The target was a MerR family transcriptional regulator from Actinomycetota, possibly a single domain of the protein.

Target sequence: MADDHGDRRRGRDGAVYVISVAAELAGMHPQTLRAYERSGLVSPERSSGNVRRYSDADVERLHQIQDLTSQGLNLIGVKMVLELRGRLAAAQQRIARLESELERMADRLRDEVAAAHREHRHELVPVSRGAIEIWRKYDR

Its binding site consisted of helical surfaces and adjoining loops, against which a nanobody of 115 residues was modelled.

Starting nanobody sequence: QVQLVESGGGLVQAGGSLRLSCAASGFTVRNYPMYWYRQAPGKEREWVAAILAGGDITEYADSVKGRFTISRDNAKNTVYLQMNSLKPEDTAVYYCYVYKGSKYWGQGTQVTVSA

Predicted starting complex, target first:
């Protein structure tokens, strides 16, 4: 889908929805959104004229709040779960970055080993041996 | 199925008090934000009070702040509106409301405040 690229989607998560639209998207009443803002569960941005603007991320947060309260959590419990979900997402992103870095390092090492064998005019090192040596370096 | 049944309306003199009840069925009131609205003759329905799901956080229209209190009794699955220091301007049909995928209204209860 082509991005609209309208002015209101530039910058911070595309904070484009007025409260009535955000409430409809979240399946909530606008007064609920005001109450959640007052209690610190959602923090929409303010446009010129001090009009609340909700992003897609804000709407997703509202869905999460309603889902958790519909299961019987109080608002303290909702805050705790949302914090933990955020921490989990951040940890998962860090793991993915570290795994990508490890893959790049393994590839560079494999290339260096192959180049060293070509430079000494030796027979090609068996693929299984090269792979084993890469694994063995993680023991240090 | 979601049902809301209001009660407790009546005739009261200015300065008096009334307590409205909204008995709910088909869902748990603690799990959903609950609202009171009112509609005076010839006027649009207006929001009066809200109570959040999962807690005691409440919101009020400016015209009733300090005089009205919304609360709920989770054991009875019932929401209340305590109305104190009533004024003739509070005369209206009062409605209980919940948004649960769709809009649900009670039948309303008449409150009449005589001068």
């Amino acid at each position: 889908m082509a991005d609209d690229h309208g002015d209101r989607r530039r910058g911070r998560d595309g904070a484009v929805y007025v409260i009535s639209v955000a409430a409809e998207l979240a399946g909530m009443h606008p007064q609920t959104l005001r109450a959640y803002e007052r209690s610190g569960l959602v923090s929409p941005e303010r446009s010129s004229g001090n009009v609340r603007r909700y992003s897609d991320a804000d709407v997703e947060r509202l869905h999460q709040i309603q889902d958790l309260t519909s299961q019987g959590l109080n608002l303290i419990g909702v805050k705790m779960v949302l914090e933990l979900r955020g921490r989990l997402a951040a940890a998962q992103q860090r793991i993915a970055r570290l795994e990508s870095e490890l893959e790049r390092m393994a590839d560079r090492l494999r290339d260096e080993v192959a180049a060293a064998h070509r430079e000494h005019r030796h027979e090609l090192v068996p693929v299984s041996r090269g792979a084993i040596e890469i694994w063995r370096k993680y023991d240090r | 199925q979601v049902q809301l049944v209001e009660s407790g309306g009546g005739l009261v003199q200015a300065g008096g008090s009334l307590r409205l009840s909204c008995a709910a069925s088909g869902f748990t009131v603690r799990n959903y934000p609950m609202y009171w609205y009112r509609q005076a003759p010839g006027k649009e329905r207006e929001w009066v009070a809200a109570i959040l799901a999962g807690g005691d956080i409440t919101e009020y229209a400016d015209s009733v702040k300090g005089r009205f209190t919304i609360s709920r009794d989770n054991a009875k699955n019932t929401v209340y509106l305590q109305m104190n220091s009533l004024k003739p301007e509070d005369t209206a049909v009062y409605y209980c409301y919940v948004y649960k995928g769709s809009k649900y209204w009670g039948q309303g209860t008449q409150v009449t405040v005589s001068a």

Residues were numbered sequentially along each chain, rather than by an antibody scheme. The site drew on two stretches of the target, E24 to S39 and Q66 to L75. Each variant was made from the best design so far, termed the template, and compared with it. All structures and binding outcomes came from prediction, and none was measured.

Introducing N31L and P33A together into CDR1 of the binder sharply lowered its predicted affinity. N31 had rested against target T69 and S70 and hydrogen-bonded to the S70 backbone, while P33 had lain against target T32. The leucine side chain cannot form that bond, and alanine lacks the rigidity of proline. However, the variant could not be placed reliably on the target, and neither replacement could be blamed individually. Both were discarded.

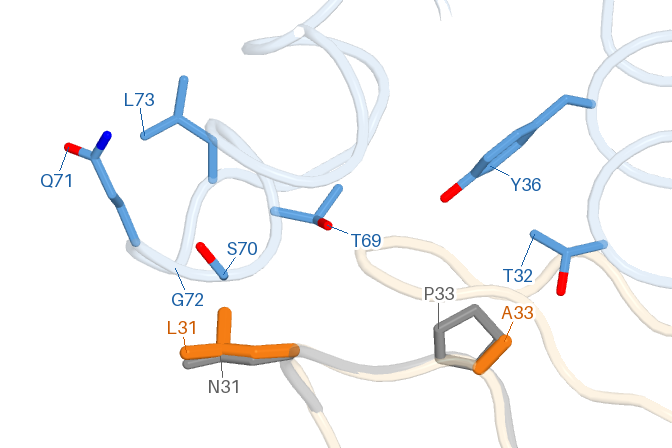
N31L and P33A, laid onto the earlier pose near target T32, T69 and S70, with old side chains in gray, new ones in orange and target residues in blue. Each close-up shows one of several predicted models, with close polar atoms joined by dashes; some don't hold up in repeat predictions, and the text doesn't count them.

Incorporating I57V in CDR2 left the computed affinity about the same. I57 had only grazed target S39 and L75, and the shorter valine made no consistent contact. Several contacts shifted elsewhere, but this position appeared to contribute little, and the template was kept.

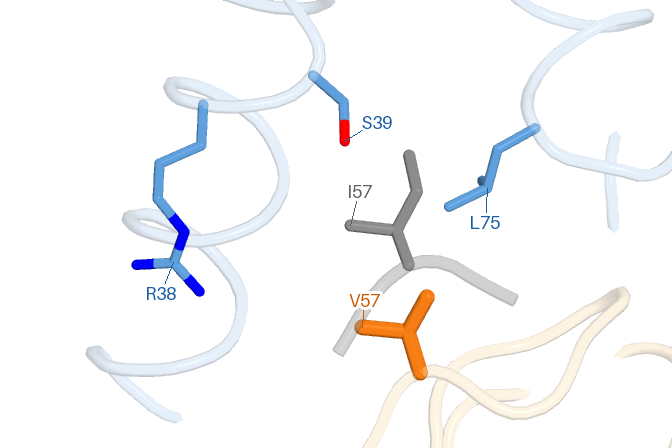
I57V in the binder, with target R38, S39 and L75.

Within the binder, the G55S change increased the predicted affinity. The CDR2 glycine had lacked a stable partner, whereas serine settled against target L75, plausibly adding contact with little bulk. Elsewhere, binder Y35 gained a hydrogen bond to the backbone of target H29 and binder Y37 lost its bond to that residue, among other shifts, so the benefit may not have been purely local. This variant became the template.

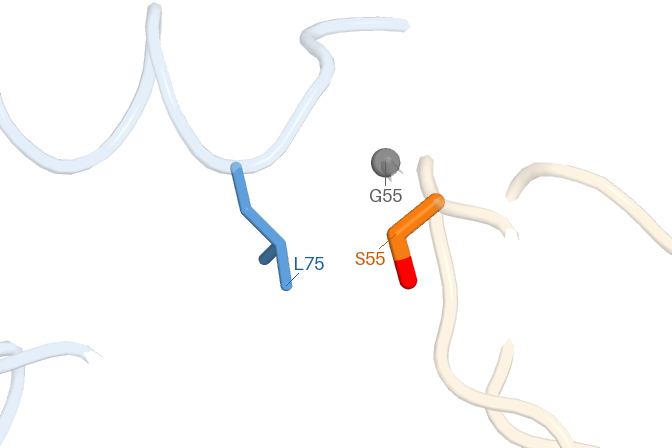
G55S in the binder, with target L75.

Introducing G54F at the adjacent position greatly weakened the modelled binding. G54 had formed a hydrogen bond between its own backbone and that of target L75, and with phenylalanine no dependable pose emerged. Glycine permits close approach and unusual backbone angles, either of which a bulky aromatic residue may have prevented. Glycine was retained.

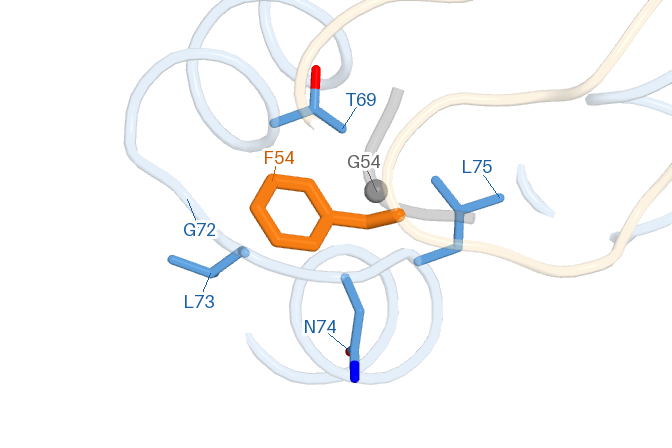
G54F in the binder, with target T69 and G72 to L75.

Incorporating R30L in CDR1 did not appreciably alter the expected affinity. Arginine had donated a hydrogen bond to the backbone of target G72, while leucine found no lasting contact. The bond therefore seemed dispensable, perhaps because ordering a long, flexible side chain offset its value. The template was unchanged.

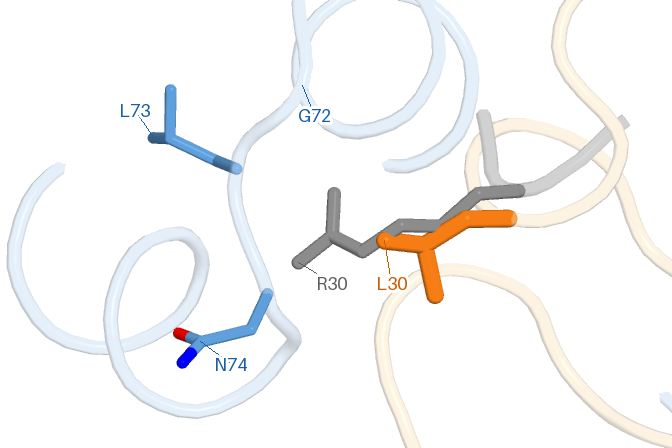
R30L in the binder, with target G72, L73 and N74.

Within CDR3, the Y97W change made little difference to the predicted affinity. Tyrosine had merely brushed target G27, and tryptophan, despite its larger ring system, did not engage the target consistently. The position appeared peripheral, and the variant was set aside.

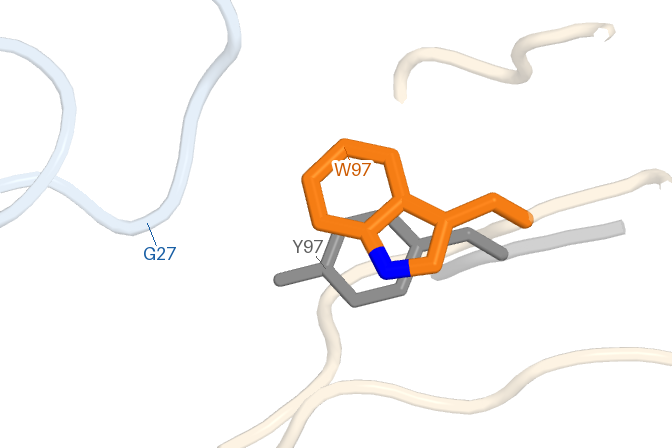
Y97W in the binder, with target G27.

Introducing R30I kept the computed affinity near that of the template. Like leucine, isoleucine gave up the bond to target G72 and formed no persistent contact in its place. This supported the inference that binder position 30 carried little of the interface, and arginine remained.

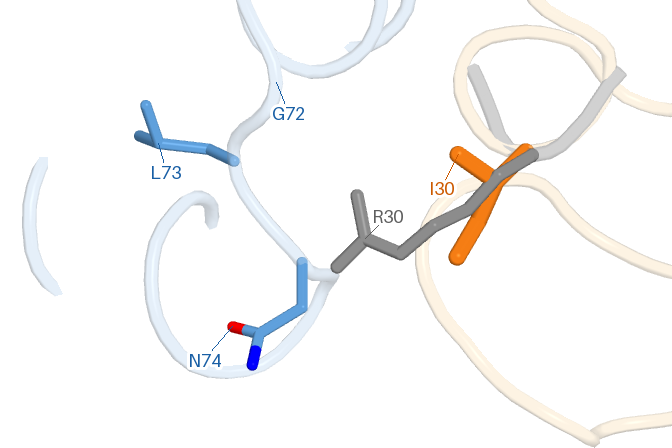
R30I in the binder, with target G72, L73 and N74.

Incorporating S55V reduced the predicted affinity severely. Serine had lain against target L75, but the valine variant had no trustworthy pose. Although a hydrophobic residue might seem a natural partner for leucine, branched valine may have crowded the site or strained a loop conformation open to both glycine and serine. Serine was kept.

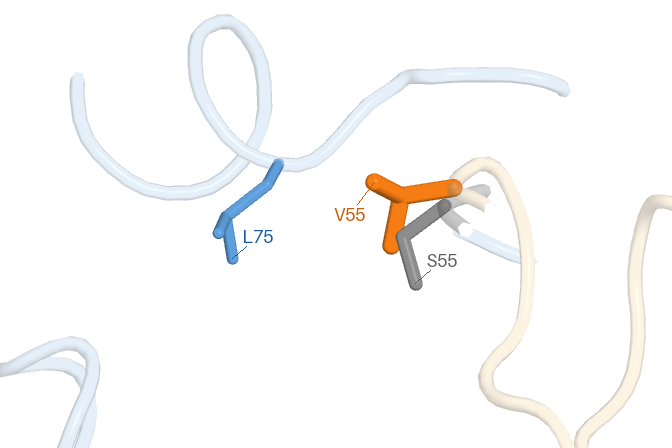
S55V in the binder, with target L75.

Within the binder, the paired P33H and Y97W changes increased the modelled affinity. In the template, P33 had made only glancing contact with target Y36 and Q66. Histidine fitted against target M28, T32 and Y36 and hydrogen-bonded to Y36, whose hydroxyl suits a polar partner. Binder W97 only skimmed target G27, as tyrosine had, while binder N31 and Y32 lost their packing against target T69 and Q66, respectively. Because Y97W alone had been neutral on the same template, histidine was the likely source of the gain, although a joint effect was not excluded. Both replacements were carried forward.

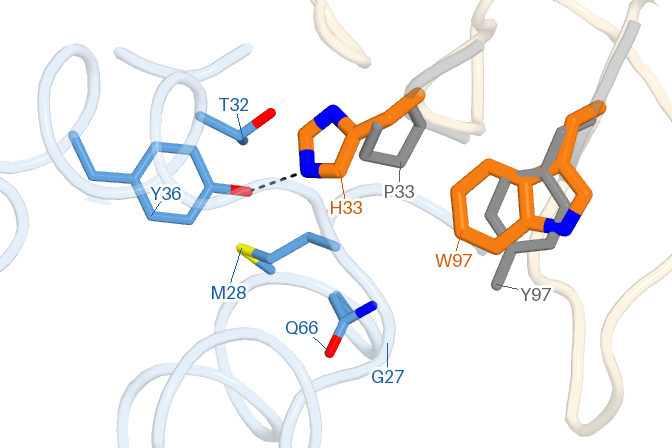
P33H and Y97W in the binder, with target G27, M28, T32, Y36 and Q66.

Introducing D56G into CDR2 lowered the expected affinity by a wide margin. Neither aspartate nor glycine contacted the target steadily, yet the backbone hydrogen bond between binder G54 and target L75 disappeared. D56 may thus have supported the shape of the loop, which a flexible glycine could have loosened. The replacement was rejected.

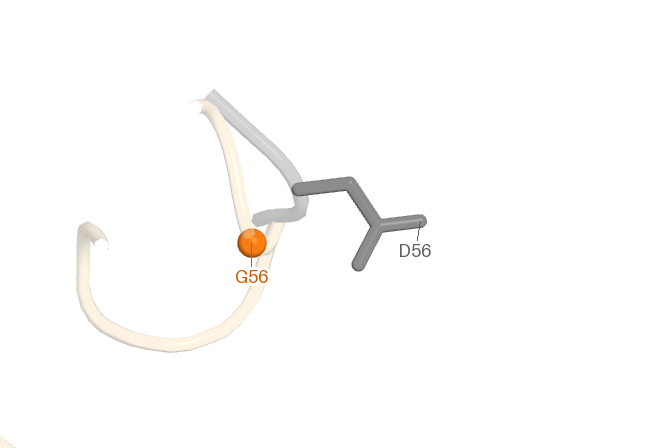
D56G in the binder, with no target residue near enough to be drawn.

Incorporating N31T reduced the predicted affinity. Threonine preserved the contact with target S70 but lost the hydrogen bond that asparagine had made to its backbone. The shorter side chain probably could not reach as the amide did, suggesting that polarity alone was insufficient. Asparagine stayed in the template.

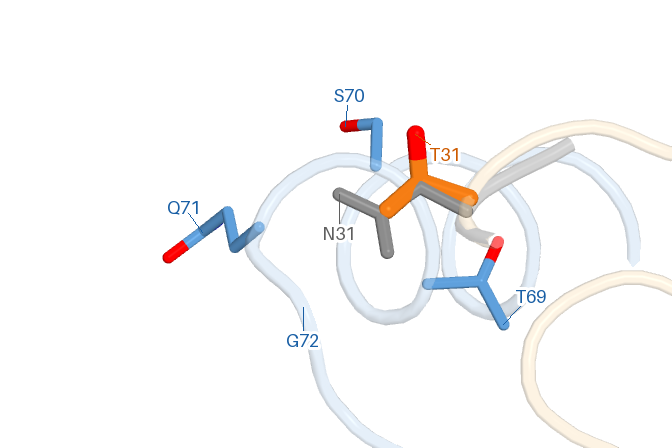
N31T in the binder, with target T69 to G72.

Within CDR1, the Y35F change greatly decreased the computed affinity. Y35 had sat against target M28 and H29, forming hydrogen bonds with the H29 backbone and with target T32. The variant could not be positioned with confidence. Since phenylalanine lacks only the hydroxyl, the polar interactions of that group appeared central to the interface, and tyrosine was retained.

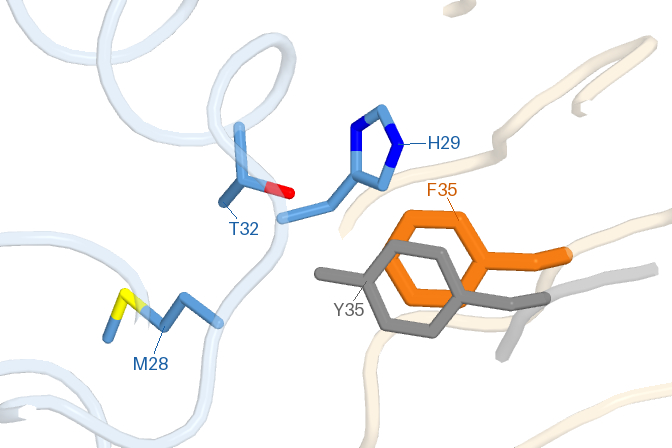
Y35F in the binder, with target M28, H29 and T32.

Introducing A53L and Y99S together caused a steep fall in predicted affinity. A53 in CDR2 had contacted target T69, and Y99 in CDR3 had covered target G27, but no reliable complex was obtained for the variant. Leucine may have been too large, or serine may have removed useful aromatic packing against the glycine. The effects could not be separated, and neither replacement was kept.

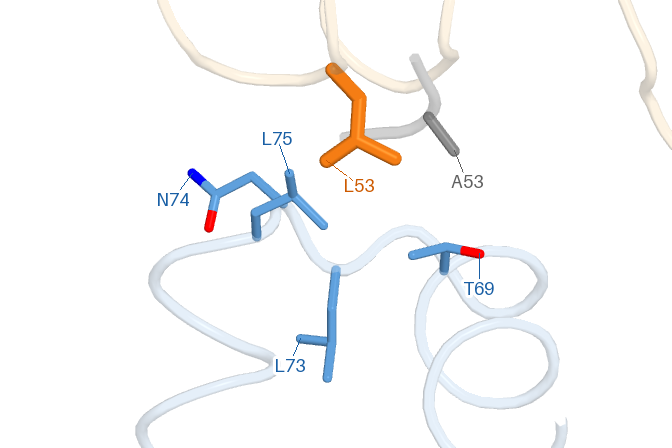
A53L in the binder, with target T69 and L73 to L75.

Incorporating H33N boosted the modelled affinity. Asparagine kept the hydrogen bond to target Y36 while shedding the packing of histidine against target M28, T32 and Y36. The contacts alone did not explain the gain, although a smaller polar side chain may have made the same bond with less crowding. This variant became the template.

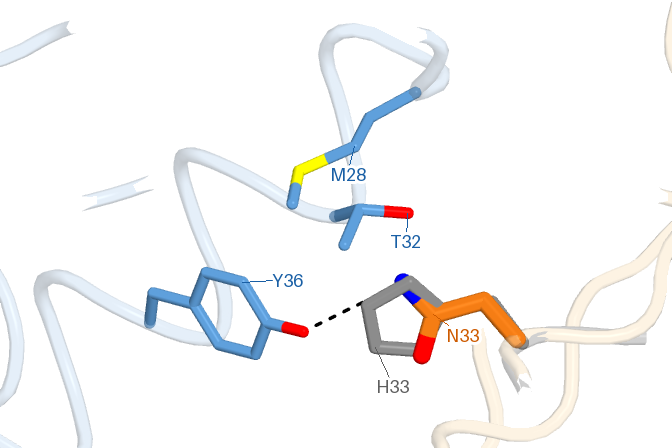
H33N in the binder, with target M28, T32 and Y36.

Within the binder, the combined A53F and Y99Q changes strongly decreased the expected affinity. The original residues had rested on target T69 and G27, respectively, and the variant yielded no credible pose. As in the earlier pair, added bulk at binder position 53 coincided with loss of the ring at 99, so either could have been responsible. The template was retained.

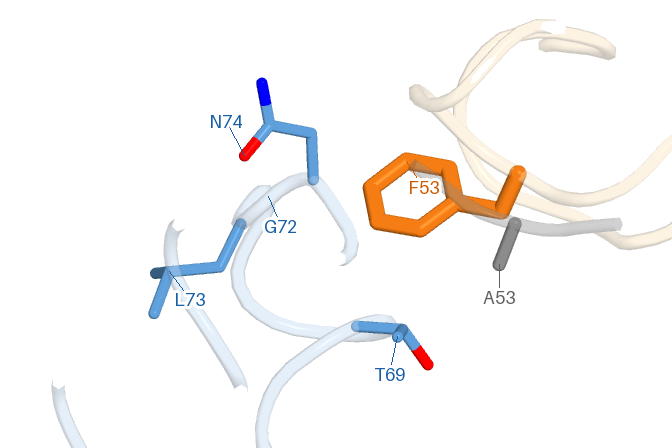
A53F in the binder, with target T69 and G72 to N74.

The best design overall was therefore the H33N variant, which differed from the starting nanobody by P33N, G55S and Y97W. It was predicted to bind far better than the starting design, and its interface was modelled with confidence.

Final nanobody sequence: QVQLVESGGGLVQAGGSLRLSCAASGFTVRNYNMYWYRQAPGKEREWVAAILAGSDITEYADSVKGRFTISRDNAKNTVYLQMNSLKPEDTAVYYCWVYKGSKYWGQGTQVTVSA

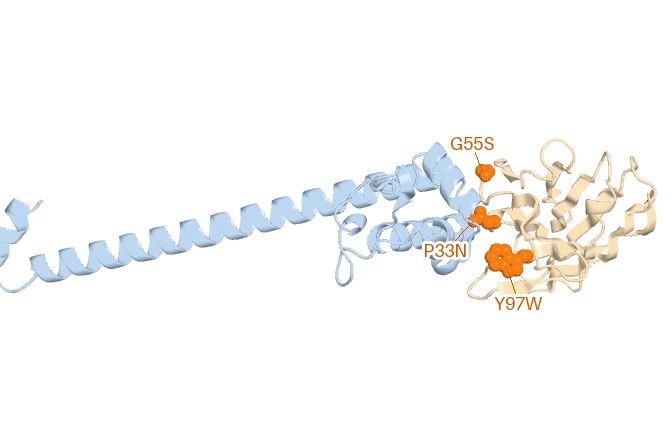
The final complex, with the target in pale blue, the binder in pale orange and the side chains that differ from the start as orange spheres.

Taken together, the predictions favored a binder with well-placed polar groups in CDR1: asparagine at 31 for the backbone of target S70, a compact hydrogen-bonding residue at 33 for target Y36, and tyrosine at 35 for target H29 and T32. In CDR2 they favored small residues beside target L75, namely glycine at 54 and serine at 55, with D56 apparently supporting the loop. The final model also placed binder W47 against target H29 and Q31 and binder L52 against target T32 and Y36, with salt bridges from binder E59 to target R38 and from binder K103 to target E24, although these positions were never varied.

Binder positions 30, 57 and 97 tolerated the replacements tried. The predictions disfavored bulk at 54, a branched side chain at 55, glycine at 56, loss of the amide at 31 or the hydroxyl at 35, and enlargement of A53 combined with removal of the aromatic ring at 99.